The target is a SnoaL-like domain-containing protein. Its binding site is a mostly helical surface, with a hydrophobic patch bordered by charged side chains and loops.

Target sequence: MGLTAMESNLDIIRATYEGASEENVRNLLAALAPNATWTEAAGFPYAGTYTGPEAIIANVFQRLATEWIDYRAEVHTYLADGDRVAAFGVYSGTYRKTGKAMTATFAHLYRLKDGKIVSMEQYVDSAMVRQALVD

Starting minibinder, 66 residues: GLSFKEIVILVIMRVMLYLYKKGADLEGDKKEYDEKENVLIIRVTGYVFIYDFDTEELKPRREDEQ

In silico complex, binder last:
Amino acid sequence: MGLTAMESNLDIIRATYEGASEENVRNLLAALAPNATWTEAAGFPYAGTYTGPEAIIANVFQRLATEWIDYRAEVHTYLADGDRVAAFGVYSGTYRKTGKAMTATFAHLYRLKDGKIVSMEQYVDSAMVRQALVD
Amino acid sequence: GLSFKEIVILVIMRVMLYLYKKGADLEGDKKEYDEKENVLIIRVTGYVFIYDFDTEELKPRREDEQ
Repeated sequence: MGLTAMESNLDIIRATYEGASEENVRNLLAALAPNATWTEAAGFPYAGTYTGPEAIIANVFQRLATEWIDYRAEVHTYLADGDRVAAFGVYSGTYRKTGKAMTATFAHLYRLKDGKIVSMEQYVDSAMVRQALVD
Repeated sequence: GLSFKEIVILVIMRVMLYLYKKGADLEGDKKEYDEKENVLIIRVTGYVFIYDFDTEELKPRREDEQ
């Protein structure tokens, strides 16, 4: 792959993190392939593999928006190589039901094809997330 | 309960999914709040969406309809 293709994939992924929340969701929906798979790590509260934009929004993003206060995914490092992009960062938020705050390190591994996200896999310090879910 | 800002982002997710299913352009949305009617109005190319905070209903409408 050439430099332009790698730069374009990185720019696509950055656009899903670096704006206001509504802008990030818009850009994600525009970038998802129709059959994209989205895997939330075992041990995360939303663990599972979701296929397609509707399932991804319903099972992950809508739950994040309703169940957490000020949920953020802040990326500090991107790596891009060919059709893959990795984002490394820290989640933060307060679980609404318990009022407990957490921070947890994460990585998201994307694969893109023709400028569309075909898969994402989440890696996360799930222990730090899970301790906020219970009193 | 959810704050105004939290409700807005959830409504926008629903609007974007609707447009995605229609194959419509997802760019260029504008939003405004009508305090008198207590509704959120979202305008995207060819569509107007009205979310009523009192009934919690979201209604899509084509712009060329009255």

The binder lays its first helix across the target's Val25, Leu29, Ile57 and Phe61, with target residues Glu22, Arg26, Glu54 and Arg96 around the edges. All structures and binding effects here are computed, and however reasonable they look, none has been measured. Each variant is compared with the parent, the best design up to that point.

## Variant 1: G1D

The binder's N-terminal Gly1 only grazes target Arg96. With G1D, the design performs about like the parent in silico. Asp1 finds no lasting partner, perhaps because the chain end is too mobile to hold a salt bridge.

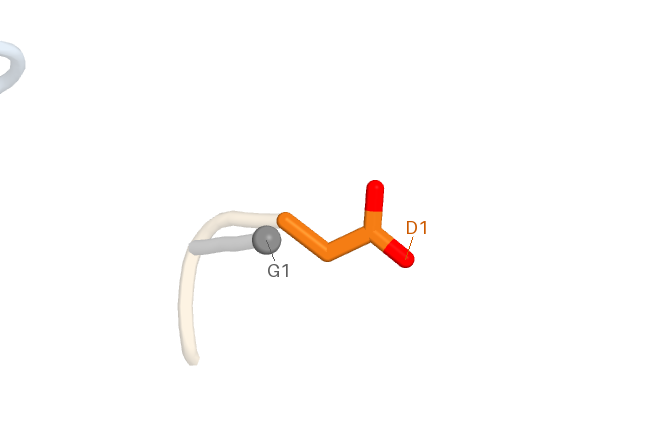
G1D has no target residue near enough to draw; close-ups show old side chains in gray, new ones in orange and target residues in blue. Only one of the repeated predictions is pictured each time, with dashes for its possible hydrogen bonds; the text goes by what most predictions agree on, which may be fewer bonds.

## Variant 2: L10D

Leu10, on the binder's first helix, rests against target Gln62, Ala65 and Thr66. L10D underperforms in silico. No reliable bound arrangement emerges, but a short, charged side chain probably loses leucine's packing and is costly to shield from water.

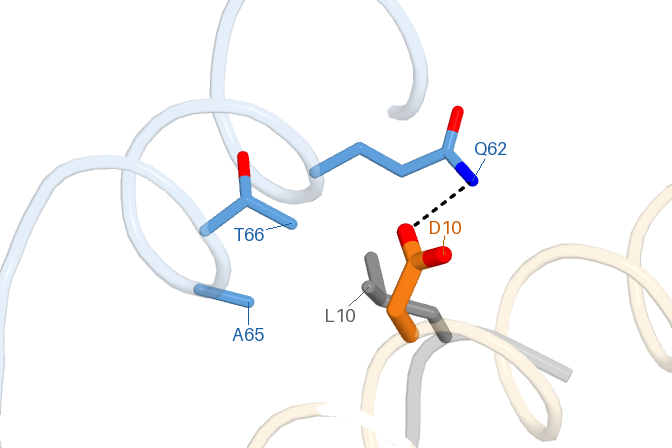
L10D is shown with target Gln62, Ala65 and Thr66.

## Variant 3: I12A

I12A trims a helix residue that leans on target Glu22. The computed result is essentially unchanged. Ala12 still meets Glu22, while binder Met16 gains target Val25 and binder Leu26 loses target Ala30. Bulk seems dispensable here.

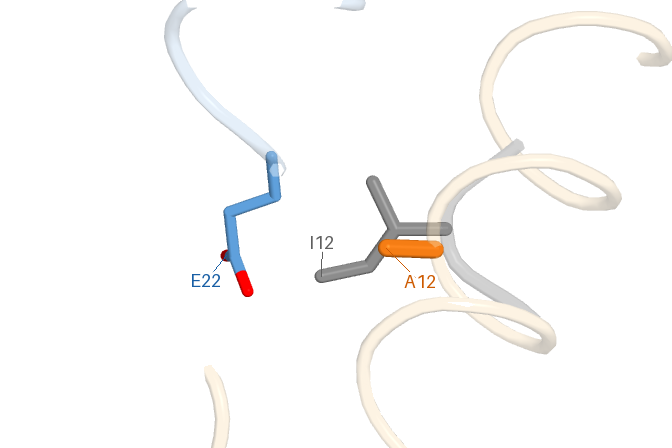
I12A appears beside target Glu22.

## Variant 4: V8I

V8I enlarges helix residue Val8, which has no consistent contact with the target. The variant is level with the parent in silico. Ile8 also stays off the interface, so its extra carbon likely has nothing to grip.

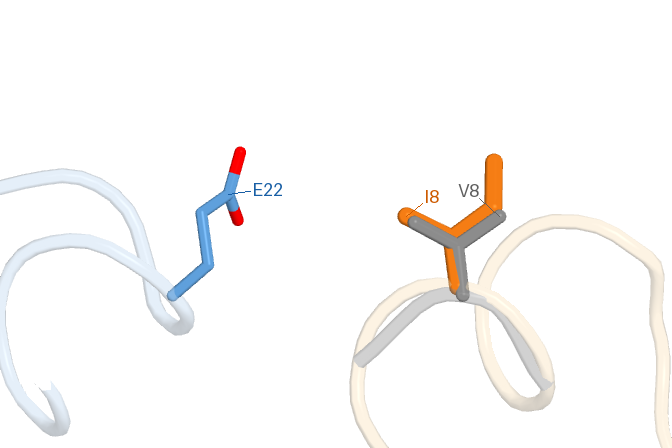
V8I is drawn with target Glu22.

## Variant 5: M16Y

Met16, further along the binder helix, lies against target Arg26 and Leu29. M16Y outperforms in silico and becomes the parent. Tyr16 has the same partners, so the contacts alone do not explain the gain. A flat, rigid ring may cover the arginine better than methionine does.

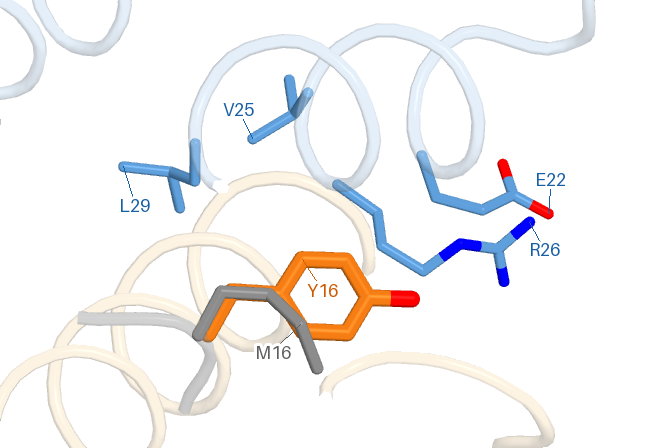
M16Y sits among target Glu22, Val25, Arg26 and Leu29.

## Variant 6: K21H

Binder Lys21, late in the helix, lies against target Glu54 and forms a salt bridge with it. K21H makes little difference in silico and is not kept. His21 scarcely reaches Glu54, but binder Leu17 gains target Pro53, and binder Tyr20 hydrogen-bonds to the backbone of target Leu32. These additions may offset the lost charge pair.

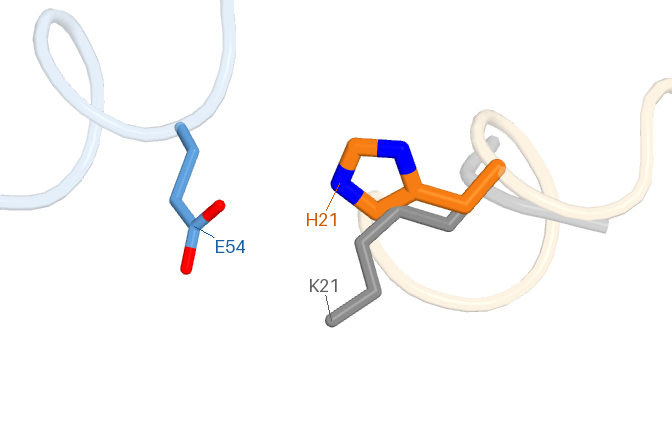
K21H is shown near target Glu54.

## Variant 7: M13L

M13L changes the mid-helix residue nestled among target Val25, Ile57, Phe61 and Gln62. It underperforms severely in silico, and the binder cannot be placed with confidence. Although leucine is also hydrophobic, its branched end may not fit where a slender methionine does.

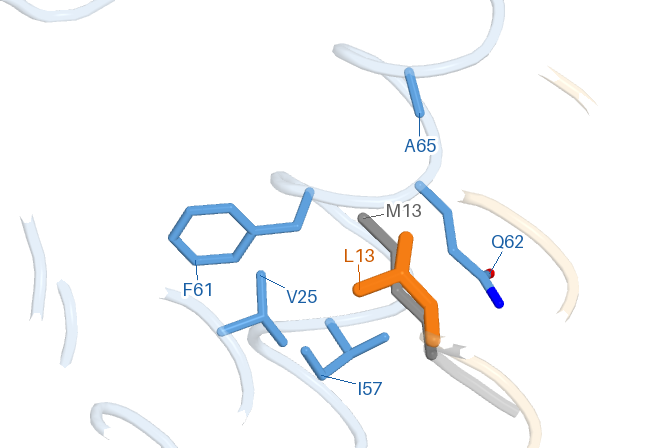
M13L appears with target Val25, Ile57, Phe61, Gln62 and Ala65.

## Variant 8: G28P

Gly28, in the loop after the binder helix, just brushes target Arg26. In silico, G28P outperforms the parent and is carried forward with M16Y. Pro28 now presses against Arg26, although binder Leu17 loses target Leu29 and Ile57. Proline plausibly adds packing surface while stiffening the loop.

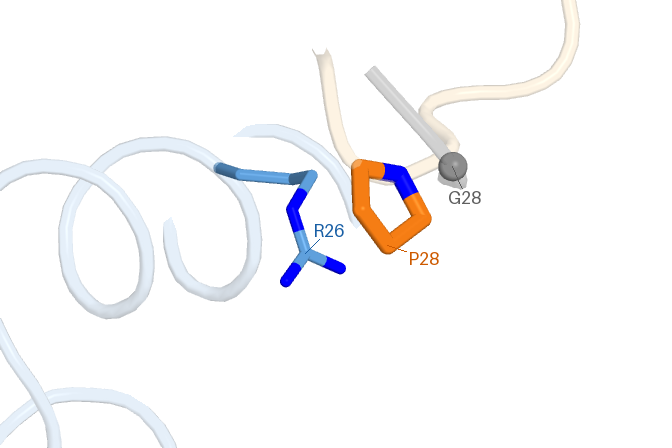
G28P is drawn beside target Arg26.

## Variant 9: Y16F

Y16F removes the hydroxyl from binder Tyr16, which in this parent rests on target Arg26. The variant underperforms by a wide margin in silico. Phe16 leaves Arg26 for target Leu29, Pro53 and Ile57, while binder Leu17 and Lys31 gain packing against target Ile57 and Glu22, respectively. The hydroxyl may help hold the ring by the arginine, a placement that extra hydrophobic contact apparently cannot replace.

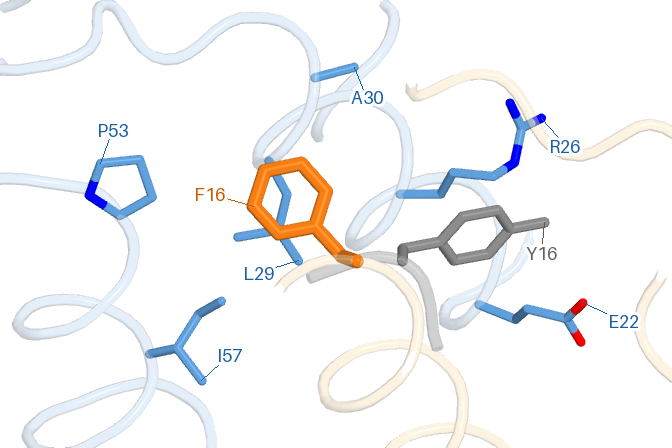
Y16F is shown among target Glu22, Arg26, Leu29, Ala30, Pro53 and Ile57.

## Variant 10: V8I

V8I is now made in a parent whose Val8 skims target Glu22. The two designs are comparable in silico, and the parent stays. Ile8 is just as marginal a contact, suggesting that this position contributes little.

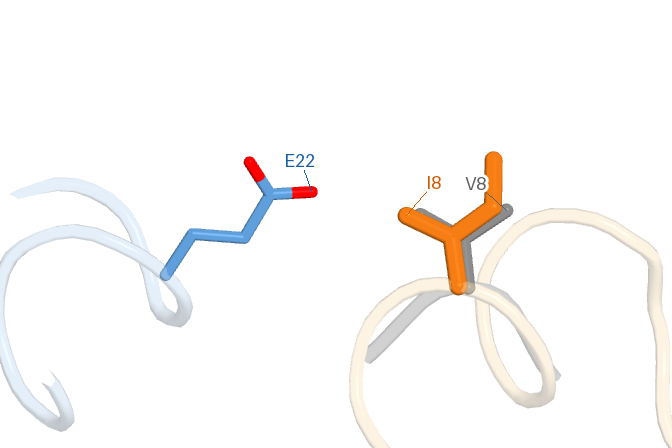
V8I appears near target Glu22.

## Variant 11: L17Y

Leu17 on the binder helix touches target Pro53 and Glu54. Introducing L17Y makes the design underperform sharply in silico. Tyr17 keeps both contacts and hydrogen-bonds to Glu54, but binder Lys21 loses its salt bridge to that residue. Since K21H tolerates the same loss, crowding by the ring is a likelier cause.

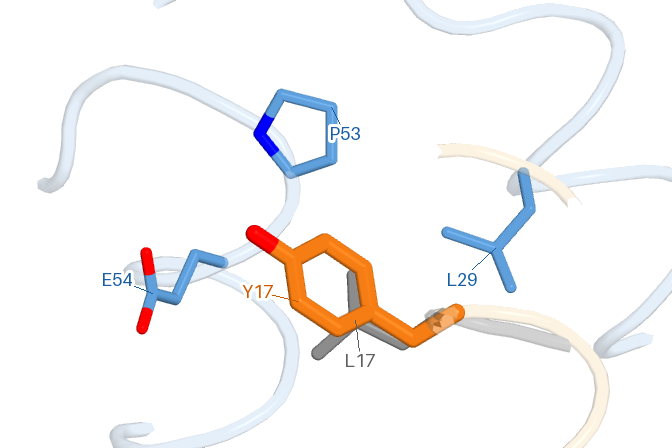
L17Y is drawn with target Leu29, Pro53 and Glu54.

## Variant 12: Y16H

Y16H puts a smaller, more polar ring where binder Tyr16 meets target Arg26. In silico it greatly underperforms. His16 still touches Arg26, while binder Ile9 loses target Glu22. Histidine probably lacks the reach and surface to stand in for tyrosine.

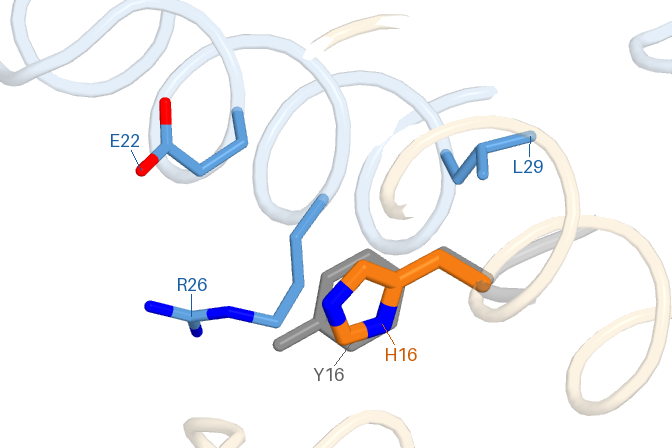
Y16H is shown with target Glu22, Arg26 and Leu29.

## Variant 13: M13Y

M13Y brings an aromatic ring to the spot where binder Met13 contacts target Val25, Ile57, Phe61 and Gln62. This mutation underperforms in silico. Tyr13 retains all those neighbors, so the cause is unclear, though a rigid ring may fit them less comfortably.

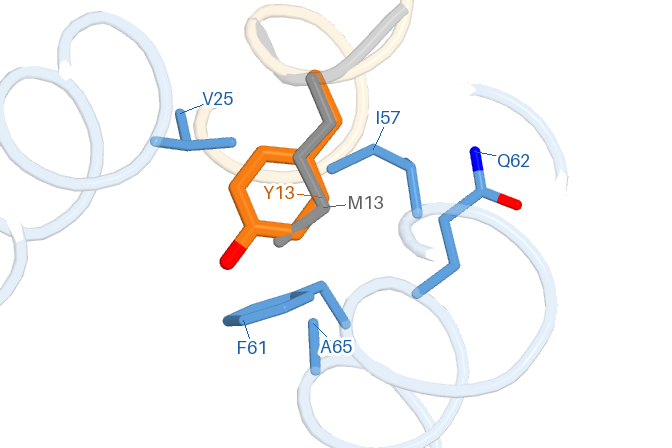
M13Y sits among target Val25, Ile57, Phe61, Gln62 and Ala65.

## Variant 14: M13I

M13I replaces the same methionine, set among target Val25, Ile57, Phe61 and Gln62, with a side chain branched near the backbone. The result underperforms the parent in silico. Ile13 reaches only Val25, and binder Leu2, Ile9 and Leu10 lose target Thr66, Glu22 and Gln62, respectively. Isoleucine seems too short, loosening the nearby interface as well.

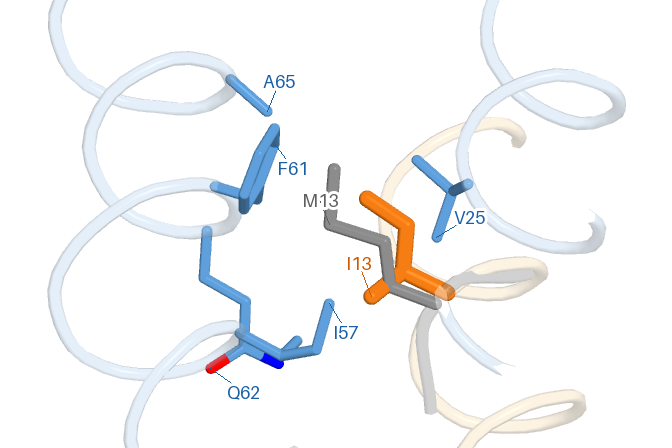
M13I is drawn with target Val25, Ile57, Phe61, Gln62 and Ala65.

## Variant 15: Y16E

Y16E swaps the binder ring lying on target Arg26 for a negative charge. The variant underperforms heavily in silico. Glu16 touches Arg26 without forming a salt bridge, and binder Ile9 loses target Glu22. Opposite charge appears to be a poor substitute for tyrosine's broad face.

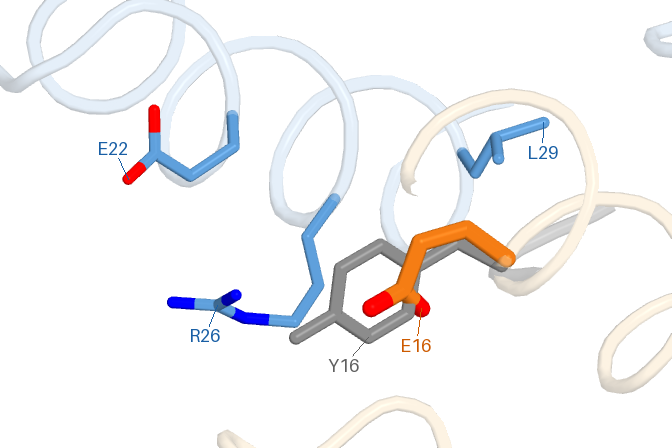
Y16E appears with target Glu22, Arg26 and Leu29.

## Variant 16: I9L

Ile9, early in the binder helix, contacts target Ser21 and Glu22. I9L outperforms in silico, joining M16Y and G28P in the parent. Leu9 keeps both partners, and binder Tyr20 gains a hydrogen bond to the backbone of target Leu32. Leucine favors helices more than isoleucine does and may let this one seat better.

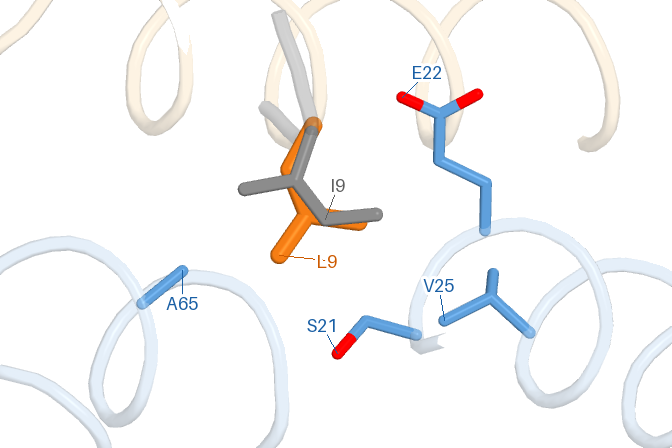
I9L is shown with target Ser21, Glu22, Val25 and Ala65.

## Variant 17: L2F

Leu2, in the binder's opening loop, leans on target Thr66. With L2F, the design underperforms in silico. Phe2 keeps Thr66 and adds target Arg96, but binder Leu10, Met13 and Tyr20 lose target Gln62, Ile57 and Leu29, respectively. The larger ring may lever the helix out of position.

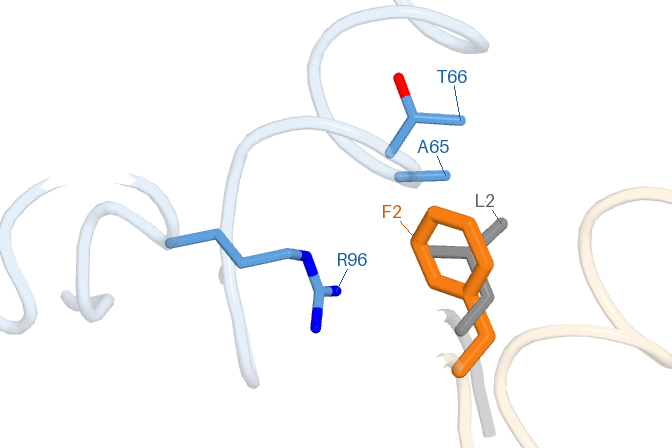
L2F is drawn with target Ala65, Thr66 and Arg96.

## Variant 18: K21H

K21H alters the current parent's Lys21, which forms a salt bridge with target Glu54. Performance in silico holds steady, and lysine is retained. His21 makes only glancing contact with Glu54, suggesting that the bridge is worth little.

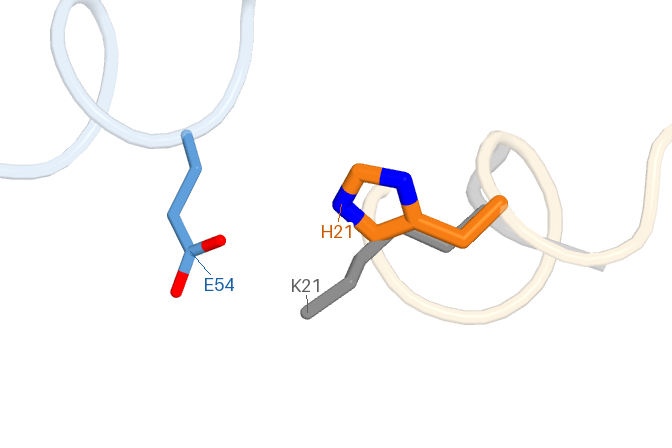
K21H appears beside target Glu54.

## The resulting design

The best design combines I9L, M16Y and G28P. It far outperforms the start in silico, and its interface is predicted with confidence.

Final sequence: GLSFKEIVLLVIMRVYLYLYKKGADLEPDKKEYDEKENVLIIRVTGYVFIYDFDTEELKPRREDEQ

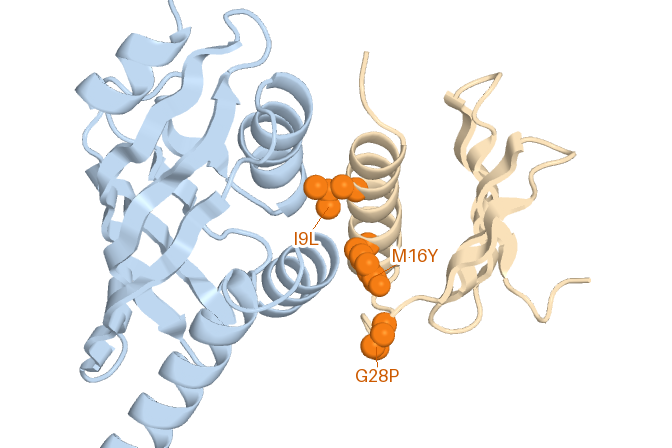
The whole complex shows the target in pale blue and the binder in pale orange, with the I9L, M16Y and G28P side chains as orange spheres.

The predictions favor a binder helix anchored by flexible, unbranched Met13 against target Val25, Ile57, Phe61 and Gln62, and by Tyr16 against target Arg26. They also favor proline at binder position 28 beside that arginine, leucine at 9 against target Ser21 and Glu22, and leucine at 10 against target Gln62, Ala65 and Thr66. Binder positions 1, 8, 12 and 21 tolerate the mutations tried.

In the binder, the predictions argue against aspartate at 10, branched or aromatic side chains at 13, aromatic rings at 2 and 17, and replacing Tyr16, even with phenylalanine.